Mutating a minibinder against transcription elongation factor 1 homolog

The target is transcription elongation factor 1 homolog.

Target sequence: MGRRKSKRKPPPKRKNIEPLDQQFNCPFCNHEKSCEVKMDKSRNTAKITCRVCLEDFQTGINFLSEPIDVYNDWVDACETAN

Starting binder sequence: SPEEYAAGLSPIQRRMFIYLVKIIRKYIRQLREAGEIDAADELAKLLIKYVKQGNLKGVRDLSRAVARAVKAAQQQ

Co-folded model of the target and the binder:
Amino acid sequence: MGRRKSKRKPPPKRKNIEPLDQQFNCPFCNHEKSCEVKMDKSRNTAKITCRVCLEDFQTGINFLSEPIDVYNDWVDACETAN
Amino acid sequence: SPEEYAAGLSPIQRRMFIYLVKIIRKYIRQLREAGEIDAADELAKLLIKYVKQGNLKGVRDLSRAVARAVKAAQQQ
């Protein structure tokens, strides 16, 4: 008796270890990918800096933080600053 | 299409809105490539909803959620 196994799950996927984005467009000068995030997980801090207009932002992070979280914190700060 | 829904935002907010949508679409594509089809579809529906609303806060929240999903998929 052949038991029909459910094969509804996709095949095993190849693990992809490419990092998420580490560079972002600057919200002030609008240069593409001019902002680079540098994360210091040993000090739980990160800094994002535009290489063109030199605007920057520093925020706290944790082990789970990704560069996009730093960028979003900057966006939040820009929005609330009016 | 996100450009037409962002008219109520300030110029800086509009740039952020359009750019975050672009990032979210890229990450949803990565989710599909990782085999997370159902999650990608649900996140795409949320994206369309927030874009049509011109909802910058929704788009920001979604960008965090989709990044978490991509990271989790990479850890499998």

All structures and binding outcomes here are computed predictions, and none comes from an assay.

1. When leucine in place of Ile12 and glycine in place of Lys71 are modelled in the binder, the complex is about as stable as before. Ile12 only grazes target Pro27, while Lys71 forms a salt bridge with target Glu66. Glycine cannot keep that bridge, which suggests it is dispensable here, although the variant's placement is uncertain. The starting design is kept.

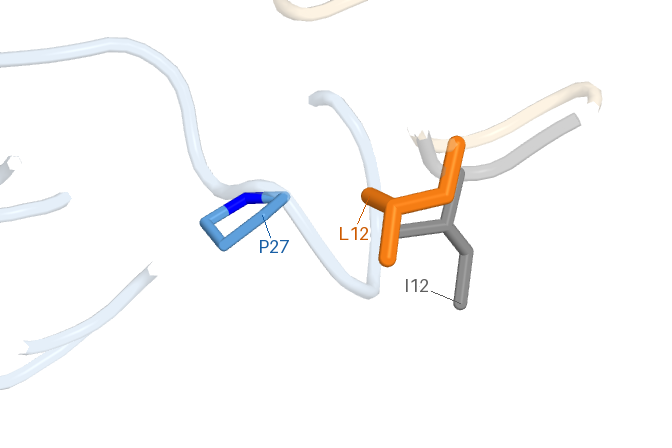
Leucine (orange) in place of binder Ile12 (gray), with target Pro27 (blue). Dashes in these pictures mark polar contacts in a single prediction; a bond that most other predictions lack is treated as absent in the text.

2. The variant with phenylalanine in place of Met16, lysine in place of Glu33 and valine in place of Ala73 is, as modelled, seemingly a stronger binder. Phe16 keeps methionine's contacts with target Pro27, Val75 and Cys78 and adds Tyr71. Val73 brushes target Ile17, position 33 makes no lasting contact, and binder Tyr19 loses its hydrogen bond to the target's Asn25 backbone. Fuller hydrophobic packing may explain the gain, but no mutation is tested alone. All three carry forward.

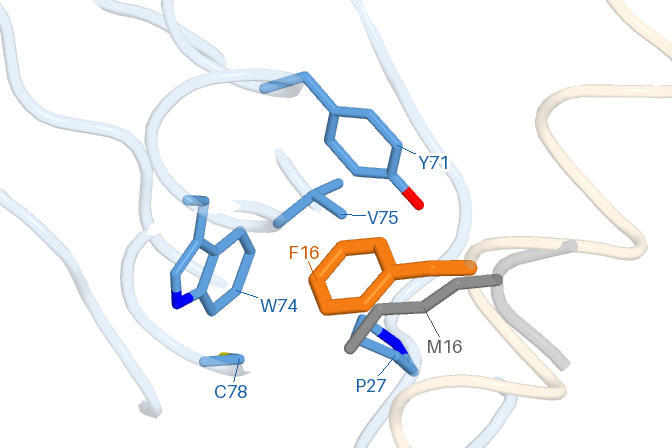
Phenylalanine in place of binder Met16, with target Pro27, Tyr71, Trp74, Val75 and Cys78.

3. Here asparagine in place of Leu56, histidine in place of Arg64 and methionine in place of Val70 sharply lower predicted binding. In the best design so far, Leu56 rests on target Val75 and Glu79, Arg64 pairs with target Asp69 and Asp73, and Val70 meets target Leu20. The new contacts cannot be assigned reliably. Polar asparagine may suit the nonpolar Val75 poorly, but any of the mutations could contribute, and none is kept.

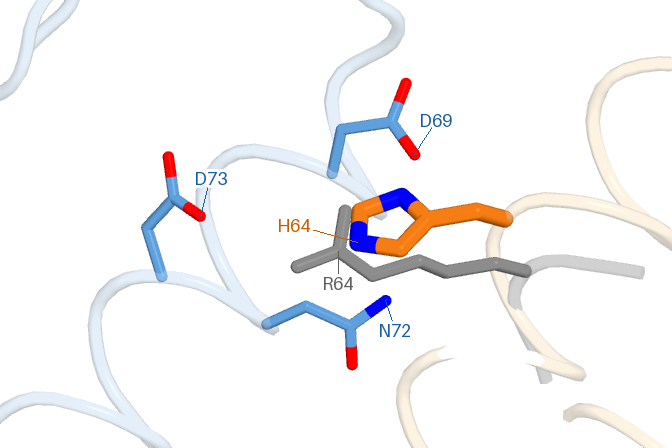
Histidine in place of binder Arg64, with target Asp69, Asn72 and Asp73.

4. Here is what isoleucine in place of Lys26 and phenylalanine in place of Tyr27 do to this binder: they greatly lower predicted affinity. Both original residues engage target Asp21, lysine through a salt bridge and tyrosine through hydrogen bonds to its side chain and backbone. No dependable structure emerges, but losing both the charge and the hydroxyl plausibly leaves Asp21 without partners. The variant is set aside.

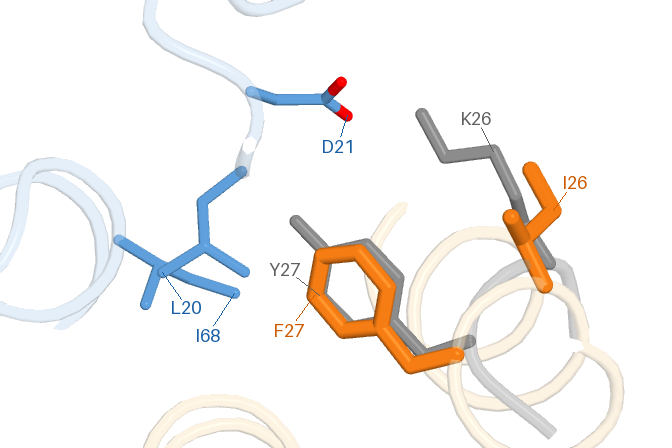
Phenylalanine in place of binder Tyr27 and isoleucine in place of Lys26, with target Leu20, Asp21 and Ile68.

5. When valine in place of Ile12 and threonine in place of Tyr19 are modelled, the complex is greatly stabilized. Val12 lies against target Pro27 and Phe28, as isoleucine does. Thr19 gives up target Phe24 but retains Asn25 and Tyr71, and binder Leu20 now reaches target Ile68. The smaller side chains may let the helix settle more snugly, although their shares cannot be separated. This becomes the best design so far.

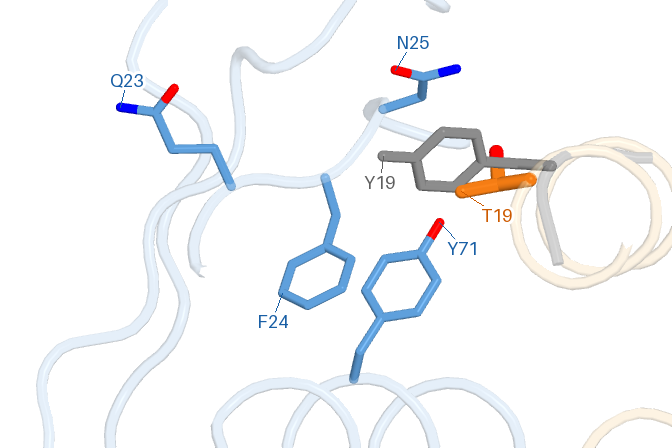
Threonine in place of binder Tyr19, with target Gln23, Phe24, Asn25 and Tyr71.

6. The variant with asparagine in place of Thr19 and phenylalanine in place of Ser63, modelled with the target, appears a much weaker binder. Where threonine packs against target Asn25 and Tyr71, asparagine hydrogen-bonds to both. Phe63 trades serine's hydrogen bond to target Asn72 for packing against Asn72 and Ile68. Binder Leu20 loses target Ile68, while other contacts form elsewhere. These exchanges do not readily explain so large a drop. Neither mutation is kept.

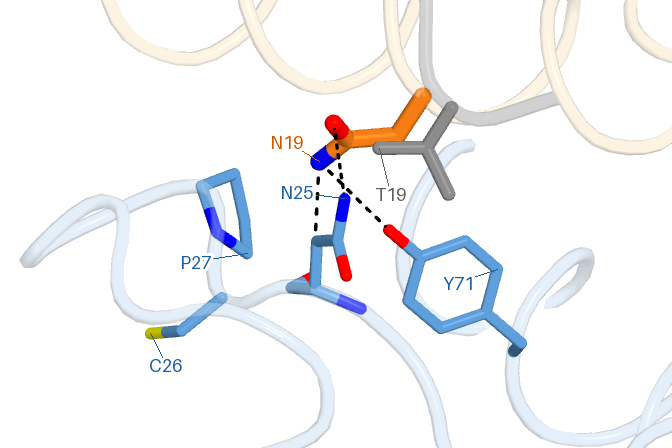
Asparagine in place of binder Thr19, with target Asn25, Cys26, Pro27 and Tyr71.

7. Here tyrosine in place of Arg15, methionine in place of Leu20 and asparagine in place of Lys71 lower computed binding steeply. Beforehand, Arg15 hydrogen-bonds to the target's Pro27 backbone, binder Leu20 touches target Ile68 and Tyr71, and Lys71 pairs with target Glu66. Disturbing any of these could matter, but the variant has no trustworthy placement to show which. It is discarded.

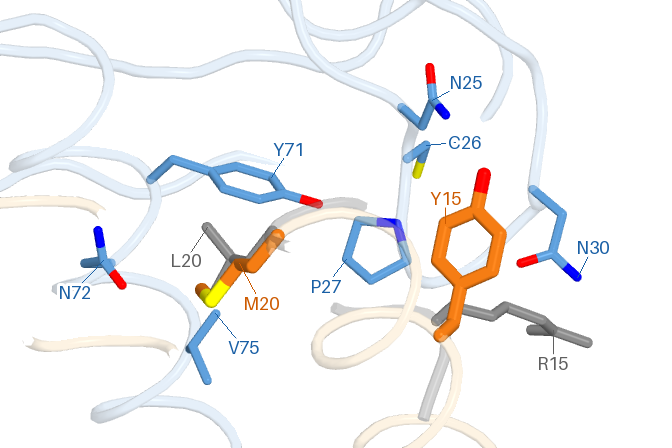
Tyrosine in place of binder Arg15 and methionine in place of Leu20, with target residues including Pro27, Asn30 and Tyr71.

8. Tyrosine in place of Phe16 and alanine in place of Tyr27 have this effect: they lower predicted affinity by a wide margin. Tyr16 gains a hydrogen bond to target Asn72 but leaves Pro27, Trp74 and Cys78, perhaps because its hydroxyl prefers polar surroundings. Ala27 loses the hydrogen bonds to target Asp21, and binder Val12 and Arg15 lose their packing against target Pro27. Both mutations may weaken the hold on the target's loop, and neither is kept.

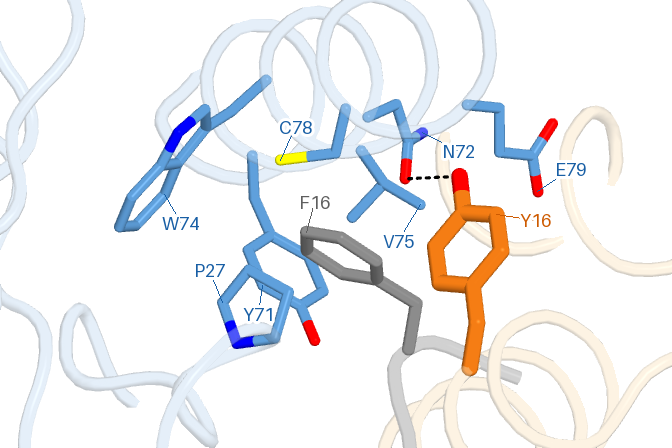
Tyrosine in place of binder Phe16, with target residues including Pro27, Tyr71, Asn72, Trp74 and Cys78.

9. When leucine in place of Arg15, phenylalanine in place of Leu20 and glutamate in place of Lys26 are modelled, the complex is strongly destabilized. Its geometry is uncertain, but leucine's side chain cannot replace arginine's hydrogen bond to target Pro27, and glutamate may repel target Asp21, which lysine attracts. Phenylalanine could also crowd target Ile68 and Tyr71, where leucine fits. The best design so far stands.

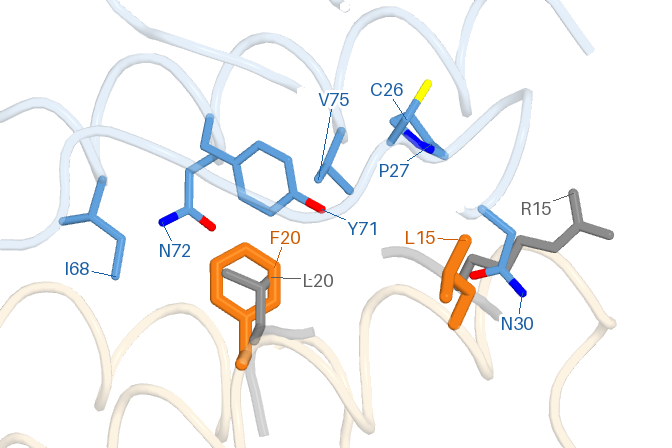
Phenylalanine in place of binder Leu20 and leucine in place of Arg15, with target residues including Pro27, Asn30, Ile68 and Tyr71.

10. The variant with leucine in place of Gln13, modelled in the complex, is seemingly a stronger binder. Glutamine scarcely reaches target Glu79, whereas leucine packs against both Cys78 and Glu79 on the target's helix. This lone mutation earns the credit, probably by extending the hydrophobic patch around binder position 16, even though binder Val73 loses contact with target Ile17. Leu13 carries forward.

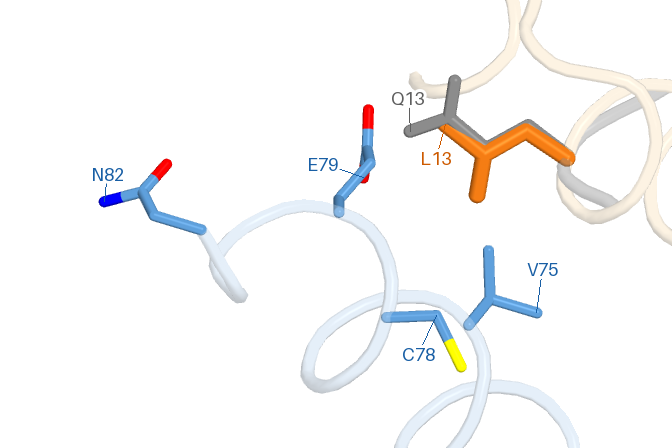
Leucine in place of binder Gln13, with target Val75, Cys78, Glu79 and Asn82.

11. Here arginine in place of Val12 and lysine in place of Arg60 keep predicted binding roughly steady. Arg12 retains target Pro27 and Phe28 and picks up Cys78, which binder Leu13 releases. Lys60 preserves arginine's salt bridges to target Asp76 and Glu79, suggesting that either positive side chain can serve. The best design so far is unchanged.

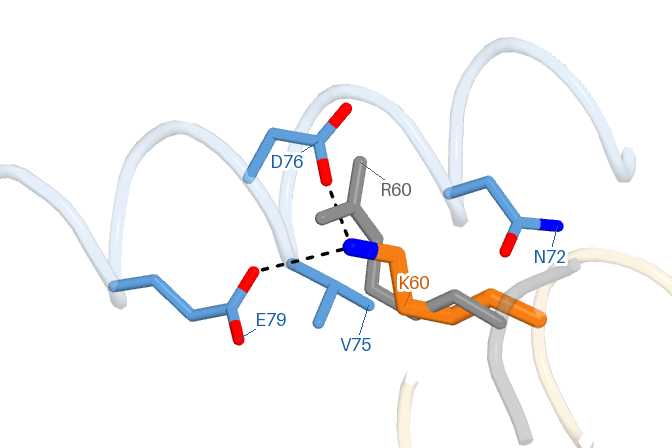
Lysine in place of binder Arg60, with target Asn72, Val75, Asp76 and Glu79.

12. Here is what methionine in place of Phe16, aspartate in place of Arg64 and leucine in place of Gln74 do: they raise predicted affinity. Met16 touches the same target residues as phenylalanine. Leu74 exchanges a hydrogen bond to the target's Glu18 backbone for packing against its Ile17 and Pro19. Asp64 forfeits salt bridges to target Asp69 and Asp73 and sits near Asp69's like charge, while binder Arg60 loses its bridge to target Glu79. The new hydrophobic packing may outweigh these costs, helped by new contacts from binder Ala67 to target Ile68 and from binder Lys71 to target Leu64 and Glu66. All three mutations carry forward, their separate effects unknown.

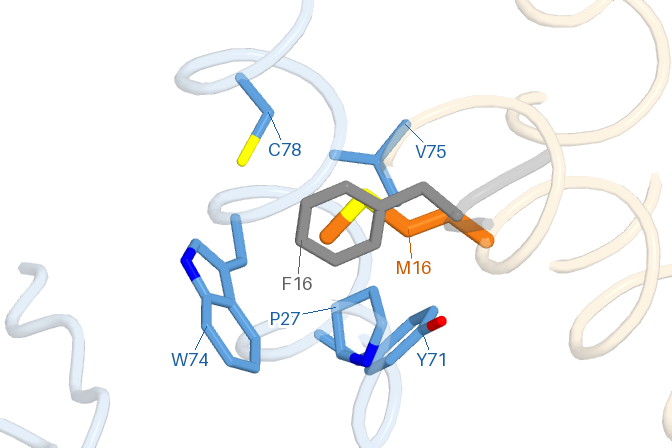
Methionine in place of binder Phe16, with target Pro27, Tyr71, Trp74, Val75 and Cys78.

13. When glycine in place of Ala34 and tyrosine in place of Arg60 are modelled, the complex is severely destabilized, with no clear binding arrangement. Ala34 only skims target Ile17, whereas Arg60 lies along target Asn72 and Val75 and pairs with Asp76. Loss of that charge is a likely cause, though glycine may also loosen its helix. Both mutations are dropped.

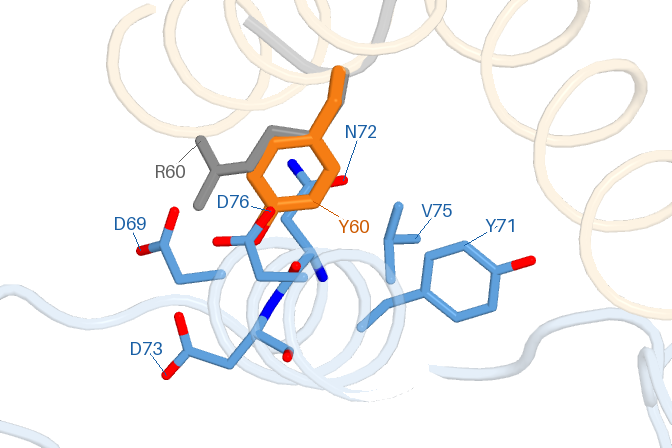
Tyrosine in place of binder Arg60, overlaid on the earlier design's pose, with target residues including Asn72, Val75 and Asp76.

14. The variant with tyrosine in place of Val12, tyrosine in place of Leu20 and threonine in place of Val70 is predicted to be a far weaker binder. All three original side chains are nonpolar: Val12 meets target Pro27 and Phe28, binder Leu20 meets target Tyr71, and Val70 meets the target's own Leu20. Added bulk or polarity may spoil these fits, though the new contacts are unresolved. The variant is not retained.

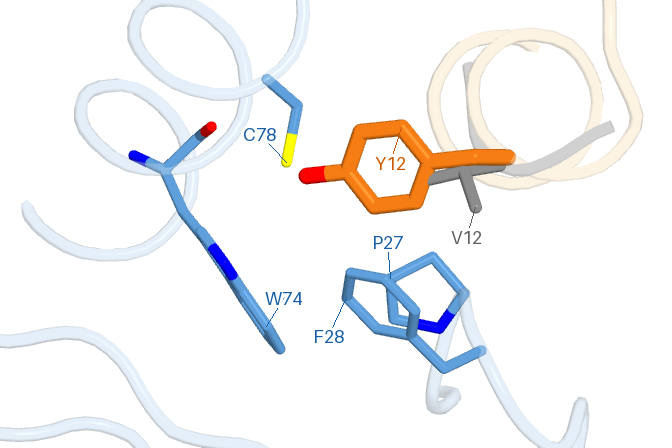
Tyrosine in place of binder Val12, overlaid on the earlier design's pose, with target Pro27, Phe28, Trp74 and Cys78.

15. Here glutamate in place of Ala67 and glycine in place of Lys71 greatly lower computed binding. Ala67 sits against target Ile68, and Lys71 bonds to the target's Glu66 and Leu64 backbone. The variant cannot be positioned reliably. Because Gly71 is tolerated in variant 1, suspicion falls on a larger, negative residue beside an acidic target surface, although Lys71 may matter more in this design. Neither mutation is kept.

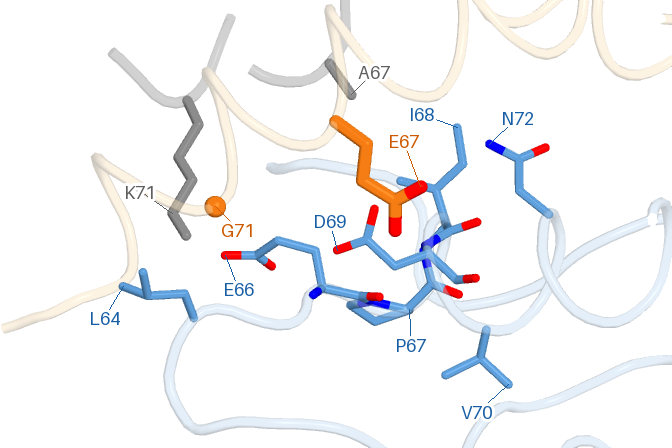
Glycine in place of binder Lys71 and glutamate in place of Ala67, overlaid on the earlier design's pose, with target residues including Leu64, Glu66, Ile68 and Asp69.

16. Arginine in place of Met16 and arginine in place of Lys71 act as follows: they sharply lower expected affinity. Met16 nestles among target Pro27, Tyr71, Trp74, Val75 and Cys78. Burying a charge there is probably costlier than exchanging one positive residue for another beside target Glu66, but no reliable structure confirms this. The variant is set aside.

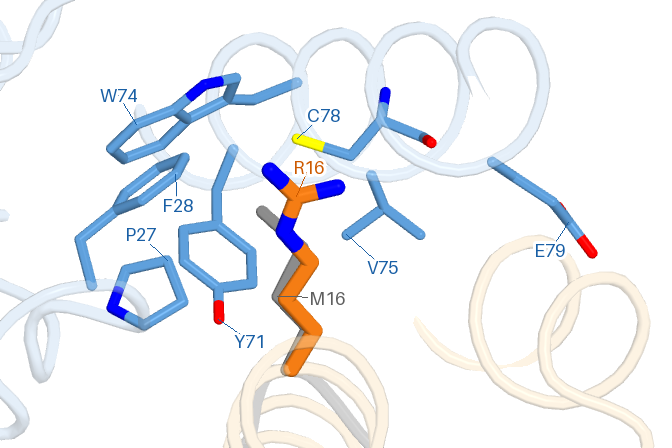
Arginine in place of binder Met16, overlaid on the earlier design's pose, with target residues including Pro27, Tyr71, Trp74, Val75 and Cys78.

17. When glutamate in place of Arg60 is modelled, the complex is greatly destabilized. This single mutation isolates the position's importance. Although the new contacts are uncertain, the likely explanation is that a salt bridge with target Asp76 gives way to repulsion from it and nearby Glu79. Arg60 stays.

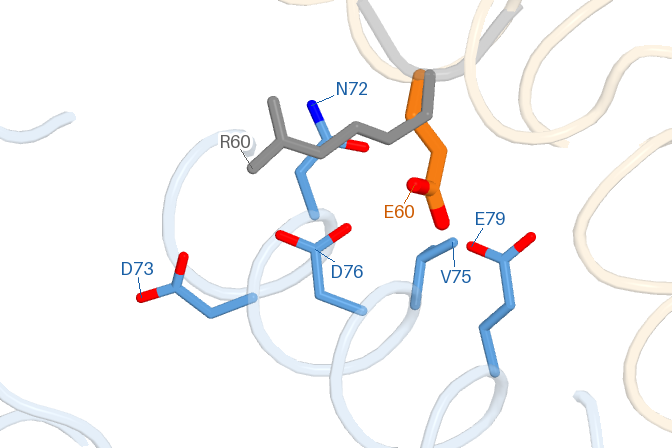
Glutamate in place of binder Arg60, overlaid on the earlier design's pose, with target Asn72, Asp73, Val75, Asp76 and Glu79.

The best design overall is variant 12, which has a confidently modelled interface and is predicted to bind far better than the start. It differs by Val12, Leu13, Thr19, Lys33, Asp64, Val73 and Leu74, with position 16 back at methionine.

Final binder sequence: SPEEYAAGLSPVLRRMFITLVKIIRKYIRQLRKAGEIDAADELAKLLIKYVKQGNLKGVRDLSDAVARAVKAVLQQ

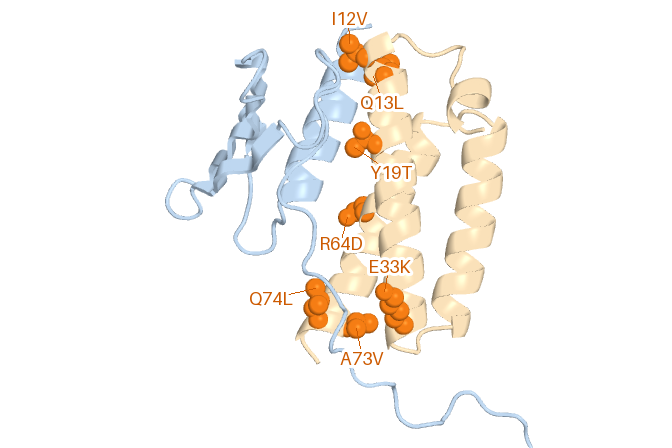
The final complex, with the target pale blue, the binder pale orange and side chains that differ from the start as orange spheres.

The predictions favor a binder with a hydrophobic center flanked by polar anchors. Binder position 16 takes methionine or phenylalanine against target Pro27, Tyr71, Trp74, Val75 and Cys78, and leucine at 13 extends that patch. Compact valine at 12 and threonine at 19 are favored as a pair. The best design also keeps small or aliphatic nonpolar residues at 20, 23, 67, 70 and 74.

Among the anchors, the predictions favor arginine or lysine at binder position 60, facing target Asp76. They also favor keeping Lys26 and Tyr27 for target Asp21, and Arg15 for the target backbone around Pro27. Not every salt bridge is needed, since the design improves while losing those of binder Arg64.

The clearest thing to avoid is negative charge at binder position 60. Evidence from combined mutations, and therefore less certain, also argues against glutamate at 26 or 67, a charge or hydroxyl at 16, aromatic bulk at 20, 60 or 63, and removing the hydroxyl of Tyr27.